Biochemist: Our target is an Activator of Hsp90 ATPase homologue 1/2-like C-terminal domain-containing protein, or possibly one domain of it.

Its sequence is: MKTKTIRQSATFKAVPHDVYEALMDSKKHGQFTGGEADISREVGGRFTAYDGYIEGVNLELVPDNKIVQSWRGSDWPEGHYSRATFSLEKTPSGTRLTFTQTGVPEEFYADISRGWRDYYWGPMKEVLQK

The starting minibinder is: QIIFSARLSLLRATAARILARQASQADPGERPRYVEKLREVLESGTGSPRWYLRSDGDRPTVLSEEELQ

This is the structural model for those sequences.
């Protein structure tokens, strides 16, 4: 199976803690995406998001700085996971998020890549900048 | 009842369901924003299974073929 890597960045007028919590807190995650989320705060814990379309496991968690997760959409080839990394850097005006996702099946790449922009970064900017 | 259908990937169908739910729960002033986003997802979609838009008054719902049973 051919895979591709997504590499994106986004900036937020919020401190790294607020960005980290938006991604890791089930209620905040659900609020900005509009879809239900159930997210363990533990390394090795499972998560679901976006009304159950997304699921995976927390592989590495560095509070306010880094999240690494195994990650798949429910329509991906059975048993196949990508690896998603969210890196947060404090800036004078807020936070820069650098996002890398390796192992995305080629046939899903365009939809997933656009989805991060449309369903995650955009809505996050709206709720974090208010 | 059924006023539109489109072929959508599961990701796009999920987004459409979320937007329909947001539109149904939104205050009247915010509802058009969600309806516009829903239209964009439905019109730009390609995919294998067909999904259906049902309108009950001003409240949209997105359903699979199985859910219409």
């Amino acid at each position: 199976m051919k895979t591709k890597t997504i590499r994106q960045s986004a900036t937020f007028k919020a401190v790294p803690h607020d960005v980290y919590e938006a991604l890791m807190d089930s209620k905040k995650h659900g609020q900005f995406t509009g879809g239900e989320a159930d997210i363990s705060r533990e390394v090795g814990g499972r998560f679901t998001a976006y009304d159950g379309y997304i699921e995976g496991v927390n592989l590495e968690l560095v509070p306010d700085n880094k999240i690494v997760q195994s990650w798949r959409g429910s329509d991906w080839p059975e048993g196949h996971y990508s690896r998603a990394t969210f890196s947060l850097e404090k800036t004078p005006s807020g936070t820069r998020l650098t996002f890398t996702q390796t192992g995305v099946p080629e046939e899903f790449y365009a939809d997933i890549s656009r989805g991060w922009r449309d369903y995650y970064w955009g809505p996050m900017k709206e709720v974090l900048q208010k | 009842q059924i006023i539109f259908s489109a072929r959508l990937s599961l990701l796009r169908a999920t987004a459409a369901r979320i937007l329909a739910r947001q539109a149904s729960q939104a205050d009247p002033g915010e509802r058009p924003r969600y309806v516009e986003k829903l239209r964009e997802v439905l019109e730009s979609g390609t995919g294998s299974p067909r999904w259906y838009l049902r309108s009950d008054g001003d409240r949209p719902t997105v359903l699979s073929e199985e859910e219409l049973q």

What is the site like?

Structural biologist: The target's loops contribute Gly34, Gly35, Tyr50, Asp51, Tyr53, Ser74 and Asp75, and its helices add Thr33, Asp111, Ile112, Arg114, Tyr119 and Glu126. The binder meets them mainly with its first helix. Every structure and binding outcome here comes from prediction, not measurement.

Biochemist: What does Arg12 to Glu do in that helix?

Structural biologist: Computed binding goes up sharply. Arg12 sits near the target's Arg114, positive against positive, whereas Glu forms a salt bridge with it. That attraction apparently outweighs having the target's negative Asp111 nearby. This design becomes the parent sequence, which substitutions are made on and compared with.

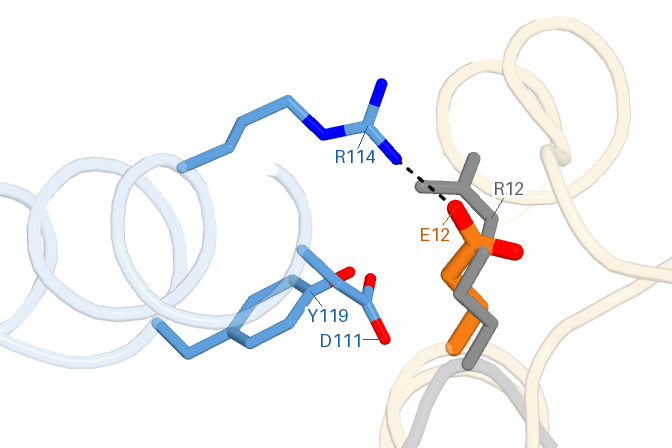
Arg12 to Glu, with the old side chain gray, the new one orange, and target residues Asp111, Arg114 and Tyr119 blue. The close-ups each come from a single predicted structure, whose polar contacts are dashed; some don't hold up in repeat predictions, and the text doesn't count them.

Biochemist: And shortening that side chain, Glu12 to Asp?

Structural biologist: It scores below the parent sequence. Asp keeps the same charged neighbours and adds a hydrogen bond to the target's Tyr119, but the binder's Ser9 loses its hydrogen bond to target Asp111. Perhaps the shorter reach shifts the local fit. Glu stays.

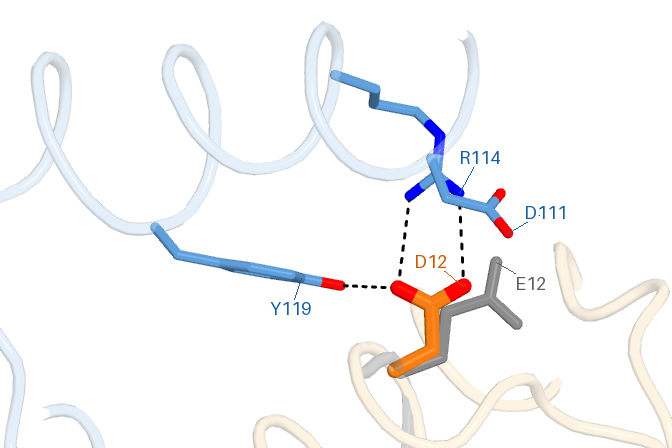
Glu12 to Asp, with target Asp111, Arg114 and Tyr119.

Biochemist: What about Gln22 to Phe, further along the helix?

Structural biologist: Computed binding goes down. Gln only grazes the target's Thr33 and Gly34, while Phe rests against both. The added contact doesn't explain the drop, and Gln is retained.

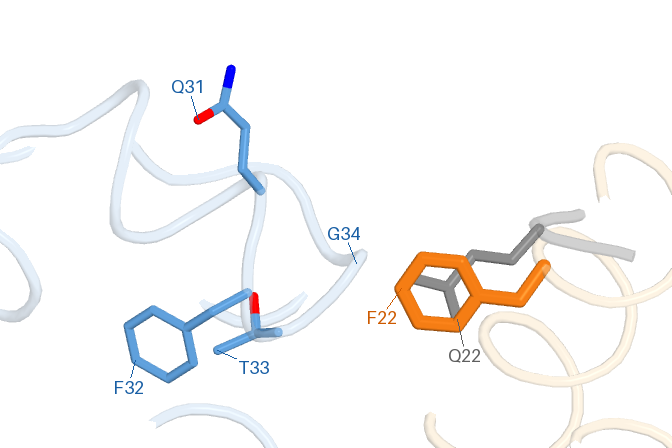
Gln22 to Phe, beside the target's Gln31, Phe32, Thr33 and Gly34.

Biochemist: How does Ser9 to His fare, in the loop before the helix?

Structural biologist: That design scores far below the parent sequence. Serine's hydroxyl hydrogen-bonds to the target's Asp111, which His hardly contacts. The bulkier ring probably cannot place a donor where the small hydroxyl does.

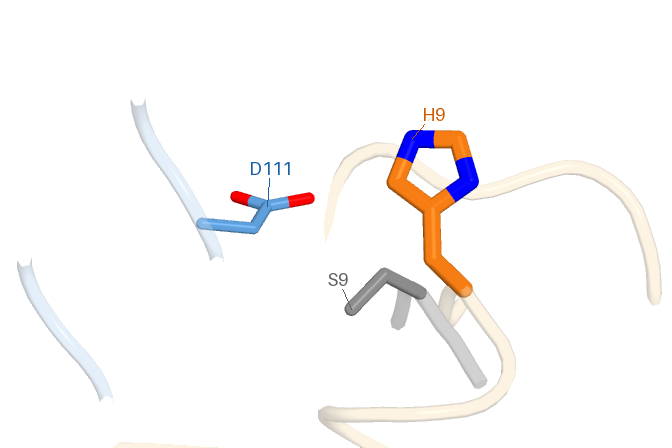
Ser9 to His, with the target's Asp111.

Biochemist: Back in the first helix, what happens with Leu11 to Glu?

Structural biologist: Computed binding goes down steeply. Leu nestles among the target's Tyr50, Tyr53, Asp111, Ile112 and Tyr119. With Glu, the binder cannot be placed reliably, so its contacts are unknown. Burying a negative charge in a largely hydrophobic pocket, next to an aspartate, is likely costly.

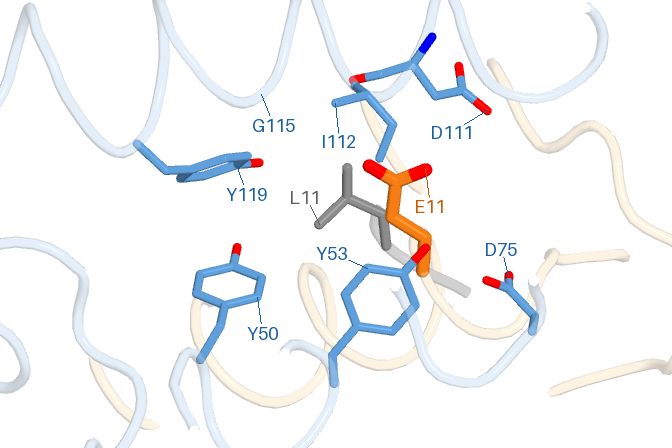
Leu11 to Glu, with target residues including Tyr50, Tyr53, Asp111, Ile112 and Tyr119.

Biochemist: And Arg21 to Asp, a charge reversal on the same helix?

Structural biologist: It scores about level with the parent sequence. Arg makes a salt bridge with the target's Asp51 and a hydrogen bond to its Gly34 backbone, while Asp has no lasting contact. Those bonds may be worth little because water competes for them. Arg stays.

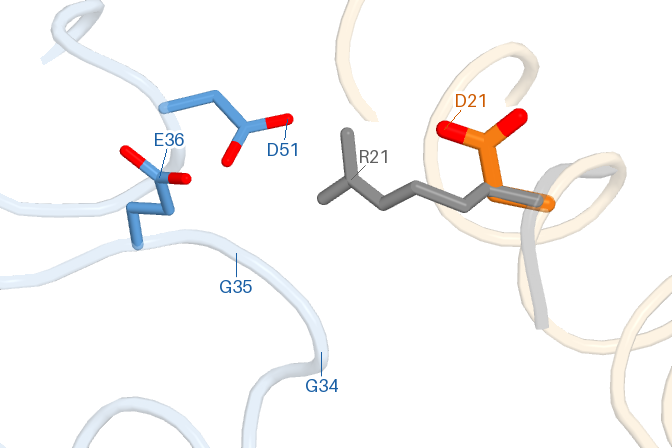
Arg21 to Asp, near target Gly34, Gly35, Glu36 and Asp51.

Biochemist: What comes of Ala15 to Leu, also in that helix?

Structural biologist: The design scores far below the parent sequence. Either residue lies against the target's Tyr50 and Tyr119, but the surroundings change. Binder Leu10 picks up target Ser74, and binder Thr14 picks up target Tyr53. Meanwhile, binder Leu11 loses the target's Tyr50 and Ile112, and binder Ser9 loses its hydrogen bond. The extra bulk seems to wedge the helix out of position.

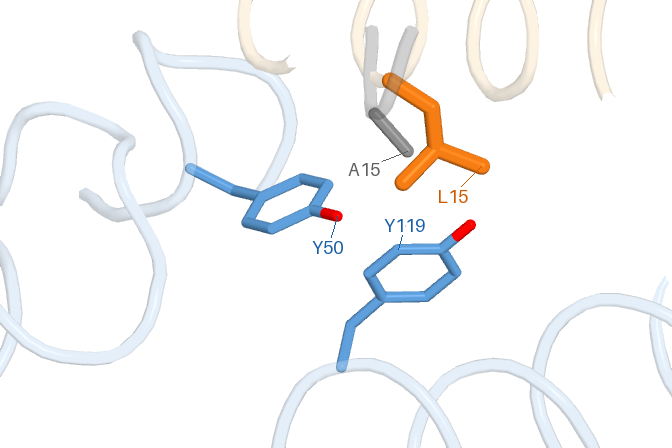
Ala15 to Leu, with the target's Tyr50 and Tyr119.

Biochemist: How about Thr46 to Phe, in a later loop?

Structural biologist: Computed binding goes down. Thr just brushes the target's Asp111 and Arg114, and Phe finds no consistent partner. Such a faint contact says little about the cause.

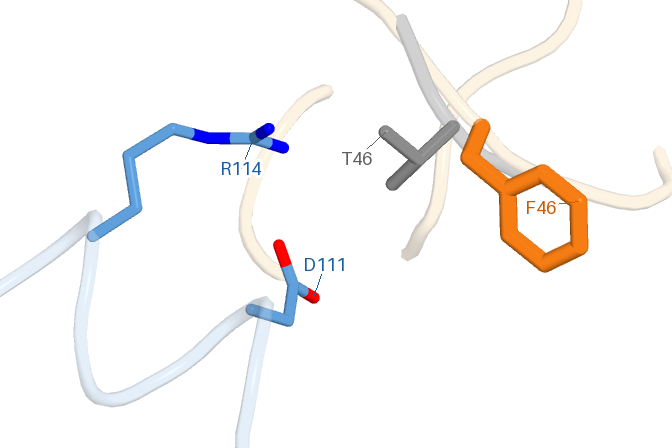
Thr46 to Phe, with target Asp111 and Arg114.

Biochemist: And Phe4 to Ala, in the first strand?

Structural biologist: This design scores above the parent sequence and replaces it, carrying Ala4 alongside Glu12. Neither Phe nor Ala touches the target consistently, so contacts don't explain the gain. An effect on the binder's own fold is possible.

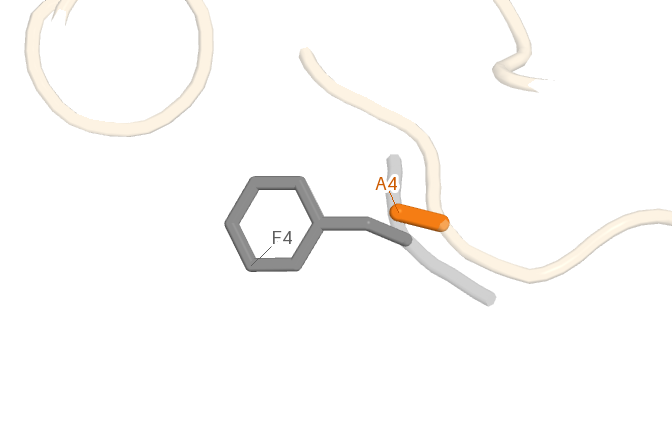
Phe4 to Ala, with no target residue close enough to draw.

Biochemist: What does Ser44 to Arg do in the second helix?

Structural biologist: Computed binding is essentially unchanged. Ser has no stable target contact. Arg forms a salt bridge with the target's Asp118 but also lies against its positive Arg114, so attraction and repulsion may cancel. Ser is kept.

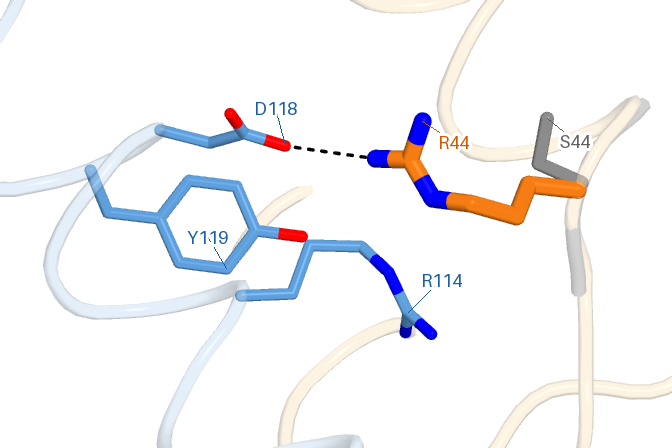
Ser44 to Arg, with target Arg114, Asp118 and Tyr119.

Biochemist: And Leu10 to Ile, at the start of the first helix?

Structural biologist: It scores below the parent sequence. Both isomers sit against the target's Tyr53 and Asp75, so the contacts leave the cause open. Ile branches closer to the backbone, which may suit the helix less well.

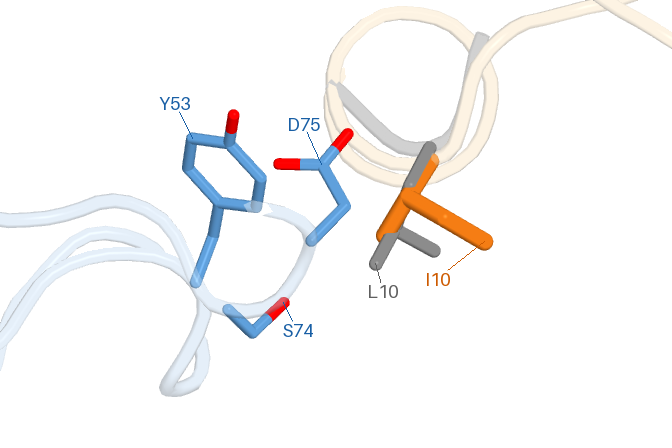
Leu10 to Ile, beside target Tyr53, Ser74 and Asp75.

Biochemist: What about Pro60 to Leu, in the third strand?

Structural biologist: Computed binding goes up, and Leu60 joins the parent sequence. Neither residue has a persistent target contact, so the effect looks indirect. Proline restricts the backbone and lacks an amide hydrogen, so Leu may allow a more regular strand.

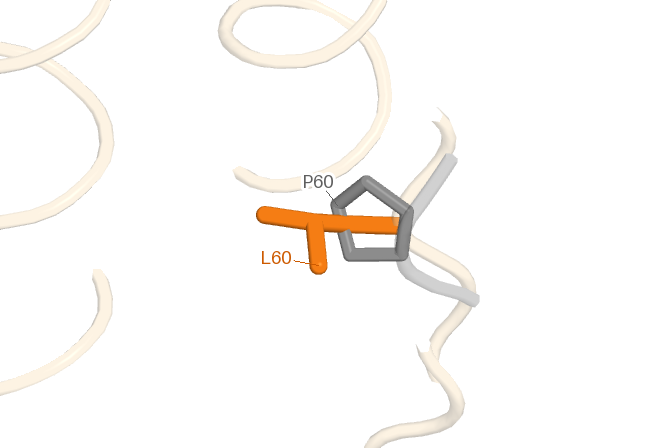
Pro60 to Leu, with no target residue near enough to show.

Biochemist: Returning to the first helix, how does Leu11 to Phe do?

Structural biologist: That design scores below the parent sequence. On the target, Phe keeps Leu's contacts with Tyr50, Tyr53, Asp111 and Tyr119, but trades Ile112 for Gly115. Losing that hydrophobic partner may be the cost.

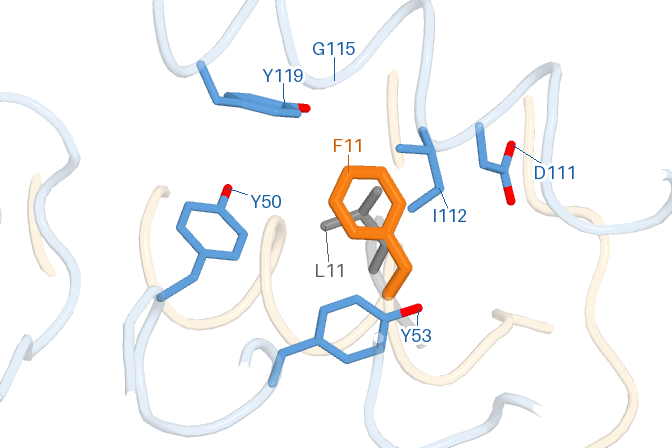
Leu11 to Phe, among target Tyr50, Tyr53, Asp111, Ile112, Gly115 and Tyr119.

Biochemist: And Ile18 to Trp, two turns along?

Structural biologist: Computed binding goes down a long way. Ile lies across the target's Gly34, Gly35, Tyr50 and Asp51, while the Trp design has no trustworthy predicted placement. Glycines let a side chain approach the backbone closely, which plausibly leaves too little room for an indole ring.

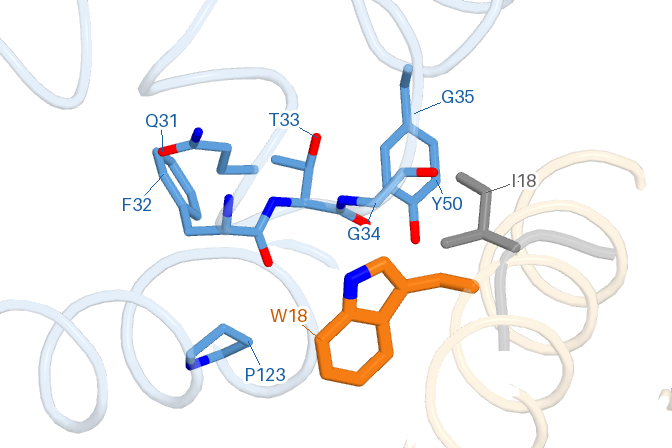
Ile18 to Trp, with target residues including Thr33, Gly34, Gly35 and Tyr50.

Biochemist: What happens between those positions, with Thr14 to Ala?

Structural biologist: The design scores below the parent sequence. Both residues touch the target's Tyr50, so no lost partner accounts for it. Ala may simply cover less of the ring.

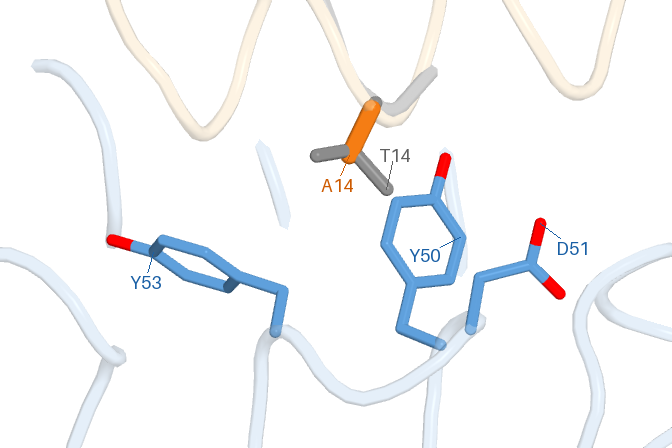
Thr14 to Ala, with target Tyr50, Asp51 and Tyr53.

Biochemist: And Leu11 to Tyr?

Structural biologist: Computed binding holds about steady, and Leu stays. Tyr keeps all of Leu's target partners, including Ile112, and adds Gly115, while binder Thr14 gains target Tyr53. A ring can evidently fit the modelled pocket, and keeping Ile112 may be what separates Tyr from Phe.

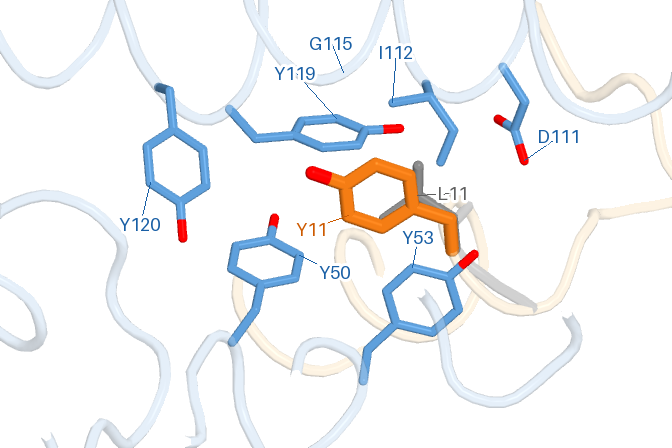
Leu11 to Tyr, with target residues including Tyr50, Tyr53, Ile112, Gly115 and Tyr119.

Biochemist: Which design comes out best overall?

Structural biologist: The one combining Phe4 to Ala, Arg12 to Glu and Pro60 to Leu. It scores far above the starting design, and its interface is predicted with confidence.

Its sequence is: QIIASARLSLLEATAARILARQASQADPGERPRYVEKLREVLESGTGSPRWYLRSDGDRLTVLSEEELQ

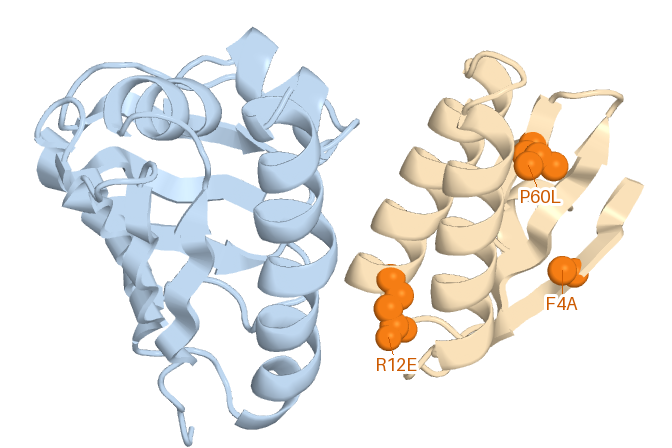
The whole final complex, with the target pale blue, the binder pale orange, and side chains that differ from the start as orange spheres.

Biochemist: So what does this target want from a binder?

Structural biologist: The predictions favor a helix fitted closely against the target's Tyr50, Tyr53 and Tyr119. On the binder, that means Leu at 10, Leu or Tyr at 11 reaching the target's Ile112, Thr at 14, a small Ala at 15, and Ile at 18 against the target's glycines. Beside that patch, they favor Ser9 hydrogen-bonding to target Asp111, and Glu12, rather than Asp or Arg, facing target Arg114.

The binder's Arg33 and Lys37 form salt bridges with target Glu126 in the final model, though no substitution tests their worth. Losing the bridge at binder position 21 or adding one at 44 makes little predicted difference. Away from the interface, Ala4 and Leu60 are preferred, perhaps through the fold.

The predictions disfavor Phe at binder positions 11, 22 and 46. Above all, they argue against a negative charge at 11, extra bulk at 15 or 18, and giving up the hydrogen bond at 9.